How does a small helical protein grip a surface that is part grease and part charge? The target here, a 5'-nucleotidase from flowering plants (Mesangiospermae), offers hydrophobic side chains on strands and helices, mixed with acidic and basic ones. A binder has to cover the former without leaving the latter short of water or a partner.

The target sequence: MLVWFIMSGFEFQVIADFDATLTRYWVNGLRGQSSHGLLKQGNPEYDAKRQALFEYYHPLEFSPAIPLEEKTKLMEEWWGKTHGLLIEGGLTYDAIKSSVANSNIAFRDGVVELFELLEEKDVPVLIFSAGLADIIEEVLRQKVQRYFKNIKIVSNQMVFDDSGRLVSFKGKLIHSLNKNEHALDMATPLHDQTGGIDGAVADNASVKQRTNVLLLGDHTGDLGMSDGLNYENRISVGFLNDNIEKNLESYRKAFDIVYLNDRPMWGVVDLAAELCSKFDG

The starting design, a 91-residue minibinder: GRRRSPEDEEVREEIRAALRDVRRNINIPEEEYDQALRLALSILFVDIDPEATRRFVLKLLLMILQASSDGSDDGRAAIRELRAEIAREER

Computed backbone of the complex, before any changes:
């Protein structure tokens, strides 16, 4: 909401998906773990049930043969069932810490350098993810071991009770195909609040100026992450990590740049560095 | 290392051709054109498609001009023409 327009001084912002966009698809010859997939909730029966859901639904997520309306319902089923198993199986906050510590999740080469550049230049970064906010925060804390003041995380957020046990999730479910609805919902109050509250909001210059967006994703549904923004121009980068022959044509039509085969982030770093030098004026 | 230099001369030539084609129809100031060329050549495309390359080049030029041109007549005219071309490409 106000974060995007209050980050004045730069007319440039980054919106990025987390899993398989900022993180690698392959790590040391093994399938890289996603922020959800690294999770061991301390109950092997429930871990196995979640794995079975992944094996059934994950191929459907990327199938070009399934109509969007049907695929959206399948993703709602998958996320809902998975979140239910996390609650029913007694996930604790301590289990999240332990799972991240024992994981092989890793950032693409160049991601940390990108974060450092964007922090130095005070460029807003939104991590918009269909994963789990609490796990993403823990991955950043353990694997990067620093805080970036310009990064905000929008994702499925957990609610824990006083004993540290997961009891619910906040708000509406975020899955791979409904990010546009969430982006639009987040954007609406800024316009009304500015007009209804005060008109003299500090940093009005950033609100009046159009912004430029660099969008990073690994699924065409990620393009909806910017739907609520009043941007002048967007350059979108898609990471097509698997099922390349089946999905290449659709990714080419959707994204401005398509990287294949788990490519590093260096091209994005170069683009961001050049654009940041111009926005200093 | 941080950068790989695969043999992608075909990629580089497609980028050069796309930028020349855009400049044939839109008066892009020389500094911003050279900056767009340098930046586009440093970015690795894995798969070449002339239509995708043109769309990228248009958006890159627009972003560079918006960043650097706060009121020059030539800059404003180029921005206006790039916006129109991008809108036509996205229909």

All structures here are models, and every effect on binding is predicted by scoring them rather than measured. Each step mutates the running best and is compared with it.

Q: What happens with E to L at position 31, L to Y at position 44 and K to R at position 59?

A: The trio is predicted to weaken binding greatly. In the starting design, binder E31 in helix 2 forms a salt bridge with target K278, which leucine cannot do. Binder L44, in a loop, only grazes the target, while K59 in helix 3 pairs with target D256 and has a backbone hydrogen bond with N233. The variant has no reliable docked model, so the blame cannot be assigned.

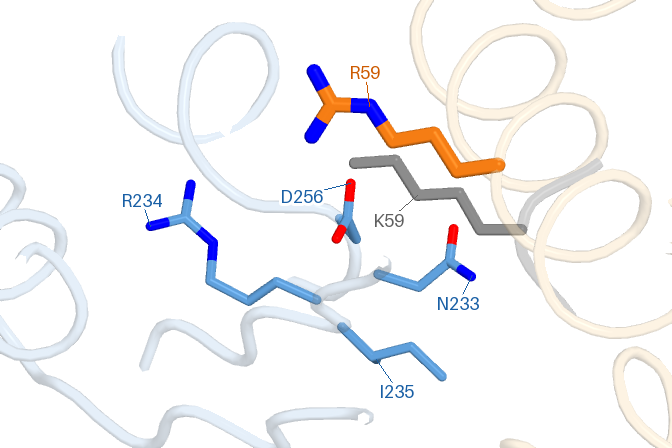
K to R at position 59 near target N233, R234, I235 and D256, with the old side chain gray, the new one orange and target residues blue. Dashes in these pictures mark polar contacts in a single prediction; only those that persist from model to model count as bonds in the text.

Q: What about D to H at position 49?

A: Predicted binding is essentially unchanged. This loop residue goes from brushing target R252 to packing against it, with no evident benefit. The starting design stays the running best.

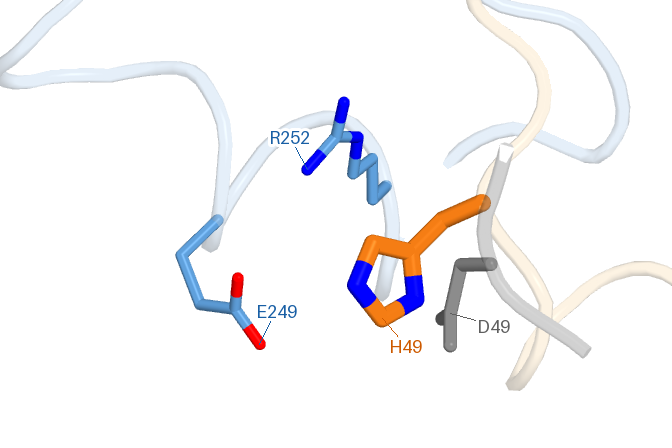
D to H at position 49, beside target E249 and R252.

Q: How do L to I at position 44, K to L at position 59 and L to N at position 62 fare?

A: This variant is expected to be a much weaker binder. Leucine at 59 removes the charge that pairs with target D256, and asparagine replaces the helix 3 leucine resting on target N233. Either could matter, as could the loop mutation, but no trustworthy pose emerges to separate them.

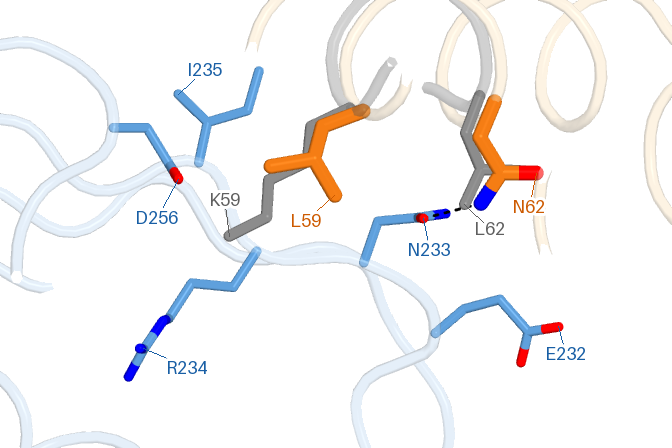
K to L at position 59 and L to N at position 62, near target E232, N233 and D256.

Q: And R to E at position 3, Q to L at position 35 and L to S at position 60?

A: Together they are computed to be unfavorable, and the binder's placement becomes uncertain. Binder R3 has no lasting target contact, but Q35 in helix 2 hydrogen-bonds to target E274, which a leucine side chain cannot do. Serine at 60 also removes hydrophobic bulk near target I235 and L271.

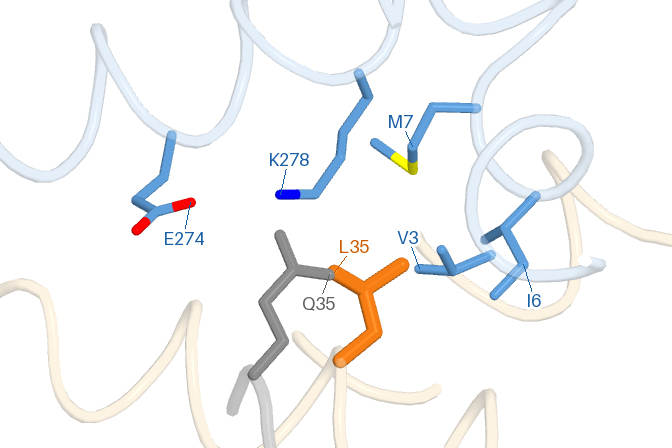
Q to L at position 35, with target M7, E274 and K278.

Q: What comes of V to A at position 46, M to L at position 63 and Q to R at position 66?

A: The result is inferior by the score. Binder R66 turns a hydrogen bond with target E232 into a salt bridge, but A46 gives up the valine's packing on target L260 and R263. In helix 3, L63 keeps the methionine's contacts with target N212, N233 and I235 but no longer reaches L275. The lost packing may outweigh the new charge pair.

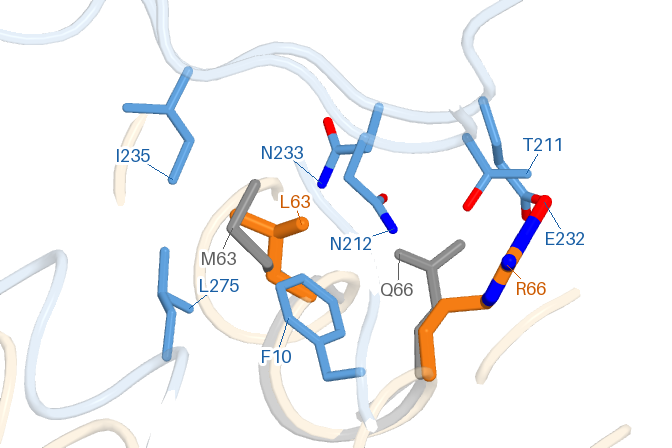
M to L at position 63 and Q to R at position 66, near target N212, E232, N233, I235 and L275.

Q: What does K to D at position 59 do alone?

A: It is expected to reduce affinity sharply. A long, positive side chain paired with target D256 becomes a short, negative one. Repulsion is a plausible cause, though there is no dependable pose to show it. The earlier variant with arginine here also fares badly, albeit with other mutations, so positive charge is no guarantee.

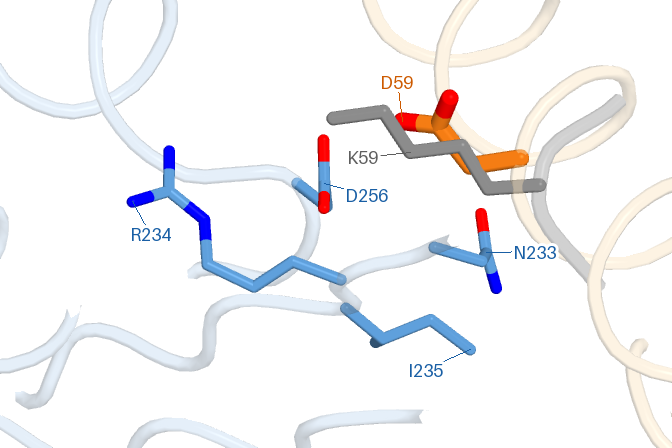
K to D at position 59, near target N233, I235 and D256.

Q: How about R to K at position 2, L to I at position 44 and F to Y at position 56?

A: These are predicted to weaken binding. Binder R2 lies against target W266 and pairs with D270, while F56 in helix 3 covers target I235 and I257. All three mutations are conservative, and without a credible docked structure the contacts do not explain the loss.

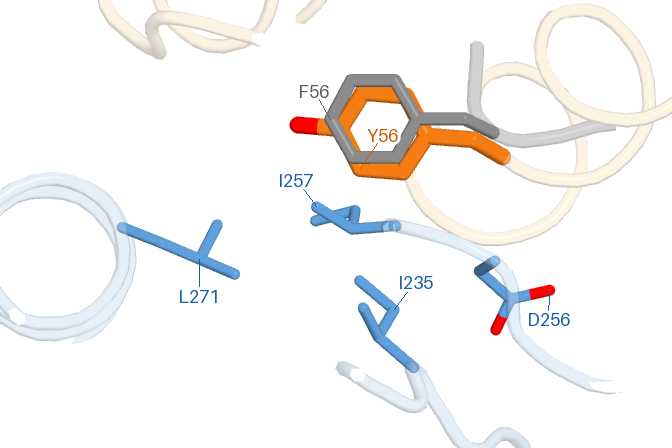
F to Y at position 56, with target I235, D256, I257 and L271.

Q: What is the effect of L to P at position 62?

A: It is computed to be highly unfavorable, and no clear binding mode remains. Besides removing the leucine that sits on target N233, proline lacks the backbone NH needed for helical hydrogen bonding. It probably distorts helix 3, which carries much of the interface.

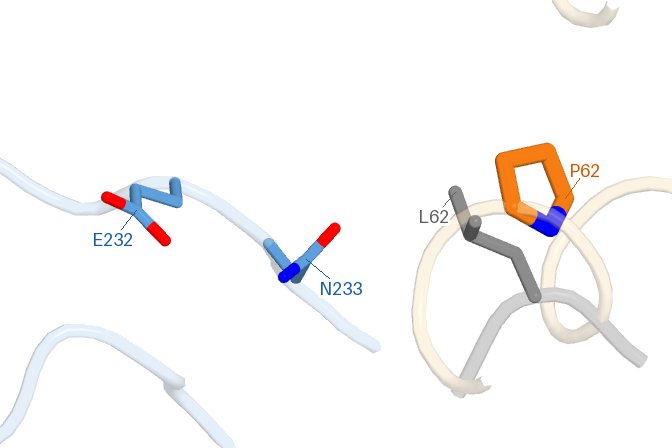
L to P at position 62, beside target E232 and N233.

Q: And F to K at position 56?

A: Affinity is expected to fall steeply. The model cannot settle on a pose, but a reasonable inference is that a flexible, charged chain is a poor substitute for a ring over target I235 and I257.

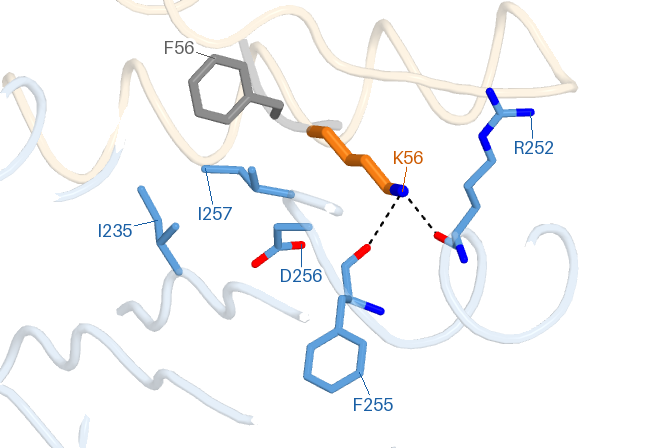
F to K at position 56, near target I235, D256 and I257.

Q: What follows from D to E at position 49?

A: The score hardly moves, although the binder shifts. The longer acid skims target R263 instead of R252. Binder Q66 gains a hydrogen bond to target N233, while K59 loses its own, some L39 and V46 packing disappears, and binder E90 approaches the like-charged target D256. The mutation is not kept.

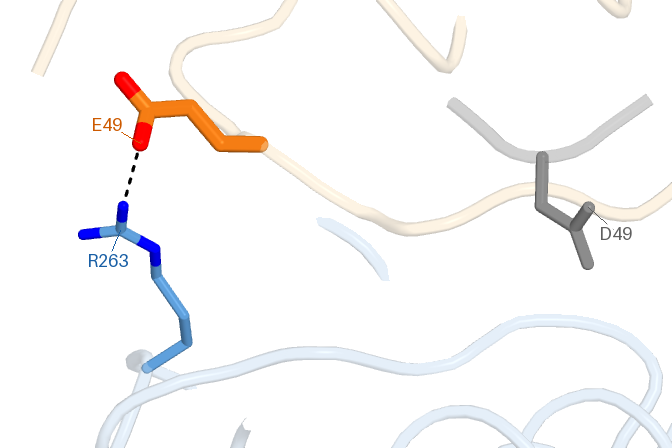
D to E at position 49 near target R263, with the old binder laid onto the new pose.

Q: What does L to Y at position 44 do by itself?

A: It is computed to be about neutral and is not carried forward. Tyrosine packs on target R263, which leucine only grazes. This suggests that the first step's loss involves the mutations at 31 or 59.

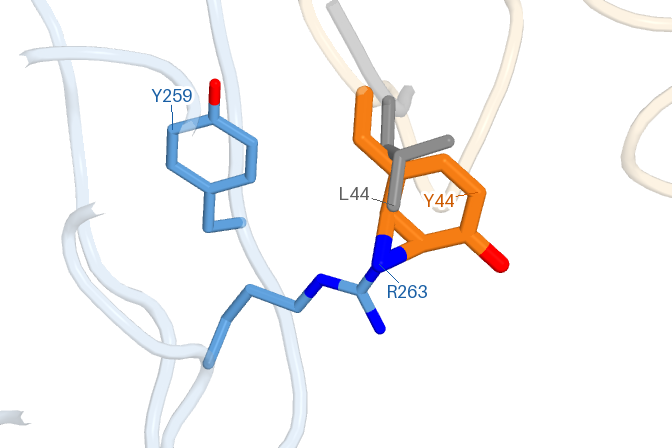
L to Y at position 44, beside target Y259 and R263.

Q: How does M to N at position 63 fare?

A: It is expected to give a weaker binder, with no well-defined pose. Methionine spans target N212, N233, I235 and L275. Asparagine is shorter and polar, and probably cannot cover the hydrophobic part of that patch.

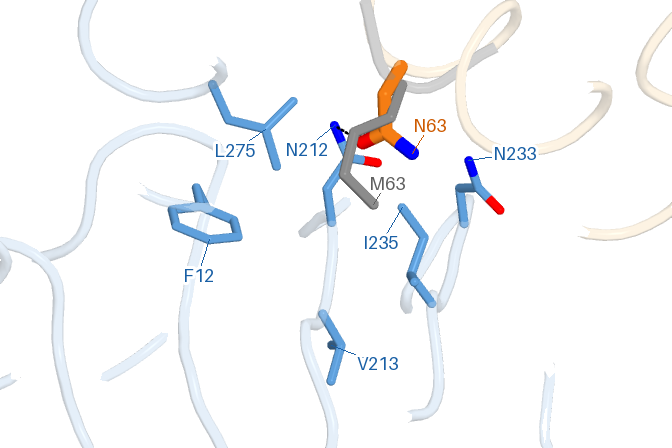
M to N at position 63, with target N212, N233, I235 and L275.

Q: What about Q to R at position 35?

A: It is predicted to strengthen binding greatly and becomes the running best. Where glutamine offers target E274 a hydrogen bond, arginine makes a salt bridge and also hydrogen-bonds to target S277. Charge and reach apparently outweigh the closeness of the positive target K278. Elsewhere, binder L39, V46 and I64 gain packing on target D270, V258 and E274 respectively, while I43 leaves L271.

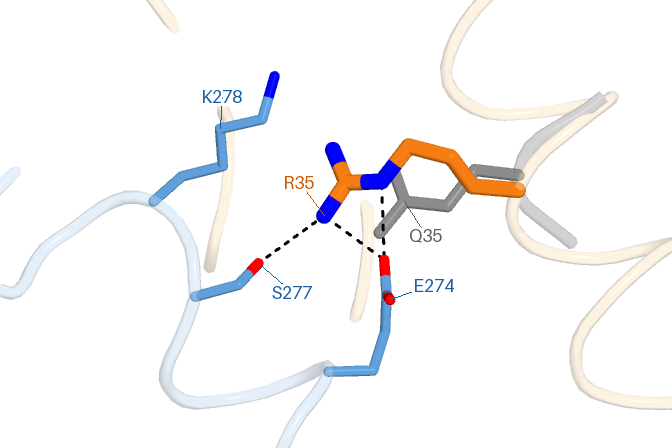
Q to R at position 35, near target E274, S277 and K278.

Q: With R35 in place, what do I to A at position 43, F to Y at position 56 and I to V at position 64 do?

A: They are expected to enhance affinity, and all three join the running best. The pose shifts. In helix 2, binder I43 rests on target Y259, whereas A43 makes a backbone hydrogen bond with it and packs on L271, perhaps because a smaller side chain allows a closer approach. Binder Y56 extends the ring's contact from target I257 to I235 and D256. V64 gives up target E274 and just brushes M7 and F10, while R35 now reaches target F279 and the backbone of S277.

No single mutation can take the credit, especially as Y56 also appears in an earlier losing combination.

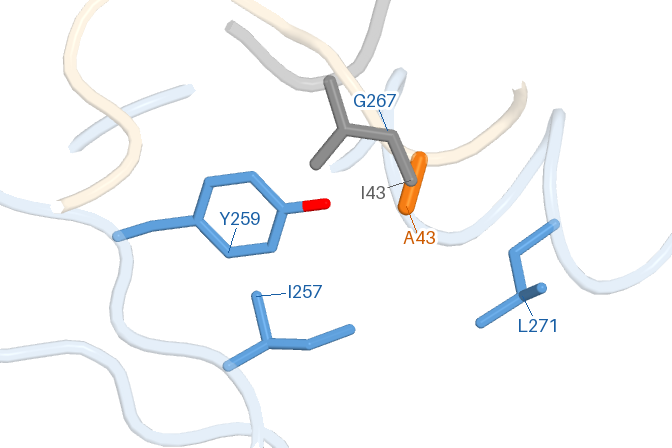
I to A at position 43, with target I257, Y259, G267 and L271.

Q: What happens with E to I at position 32, M to I at position 63 and A to G at position 67?

A: The set is inferior to the running best by the score. Binder I32 adds only a faint touch on target F279. I63 keeps target N233 and I235 but loses F10 and N212, and G67 largely lets go of F10 too. Binder D47 also loses its backbone pairing with target L260. New packing, including binder V64 on F10, does not seem to compensate.

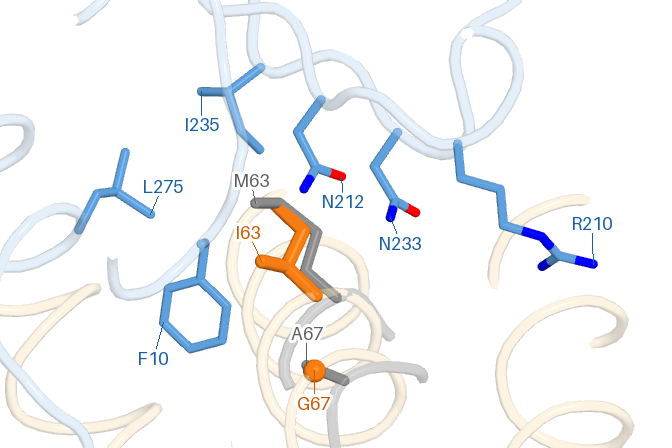
M to I at position 63 and A to G at position 67, near target F10, N212, N233 and I235.

Q: And A to V at position 43, Y to R at position 56 and M to I at position 63?

A: These are predicted to weaken binding severely, leaving no convincing pose. Valine adds bulk where the binder's backbone meets target Y259, and isoleucine shortens the reach at 63. Arginine puts a charge over target I235 and I257, echoing the lysine result, though its share of the loss is unknown.

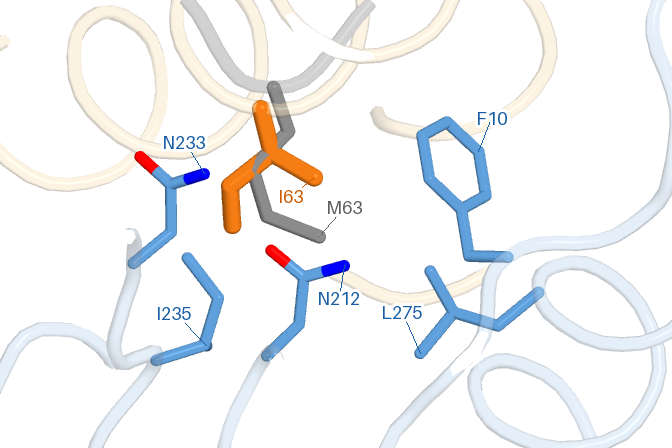
M to I at position 63 near target F10, N212, N233 and I235, with the variant laid onto the earlier design's pose.

Q: What comes of Y to T at position 56, L to F at position 60 and Q to M at position 66?

A: The variant is expected to be a far weaker binder. Binder T56 hydrogen-bonds to the backbone of target D256 but loses I235. F60 adds target L271 to its I235 contact, and M66 trades a hydrogen bond with target N233 for packing on E232. Binder R38 and F45 also lose packing, on target E274 and F279 and on W266 respectively. Losing the ring may contribute, but it is not tested alone here.

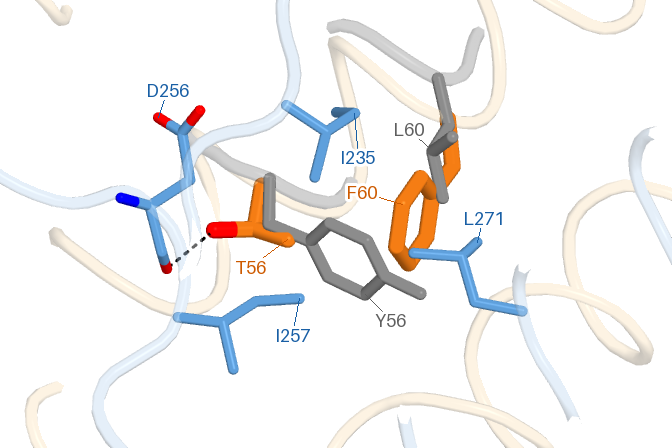
Y to T at position 56 and L to F at position 60, with target I235, D256, I257 and L271.

The best design overall carries Q to R at position 35, I to A at position 43, F to Y at position 56 and I to V at position 64. It is far superior to the start by the score, and its interface is modelled with confidence.

Its sequence: GRRRSPEDEEVREEIRAALRDVRRNINIPEEEYDRALRLALSALFVDIDPEATRRYVLKLLLMVLQASSDGSDDGRAAIRELRAEIAREER

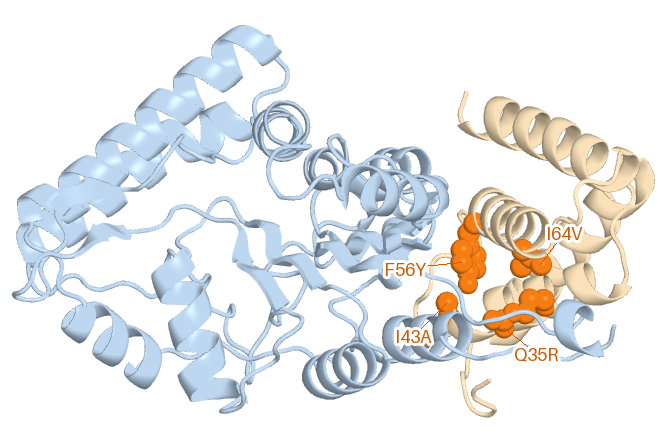
The final complex, with the target pale blue, the binder pale orange and side chains that differ from the start as orange spheres.

The predictions favor positive binder side chains facing the target's acids: arginine at 35, the clearest single gain, alongside R38 at target E274, and lysine at 59 alongside R55 at target D256. Between these, they favor an aromatic ring at binder position 56 over target I235 and I257, and a long, nonpolar methionine at 63 reaching target F10 and I235. Alanine suits position 43, though the evidence comes only from combinations.

In the final model, the binder's loop pairs its backbone with target V258 and L260, and its acidic D47, D49 and E51 meet target R263 and R252. The mutations tried singly at 44 and 49, on the starting design, make little predicted difference. The predictions argue against an acid at 59, a positive charge at 56, a short polar residue at 63 and proline at 62 in helix 3.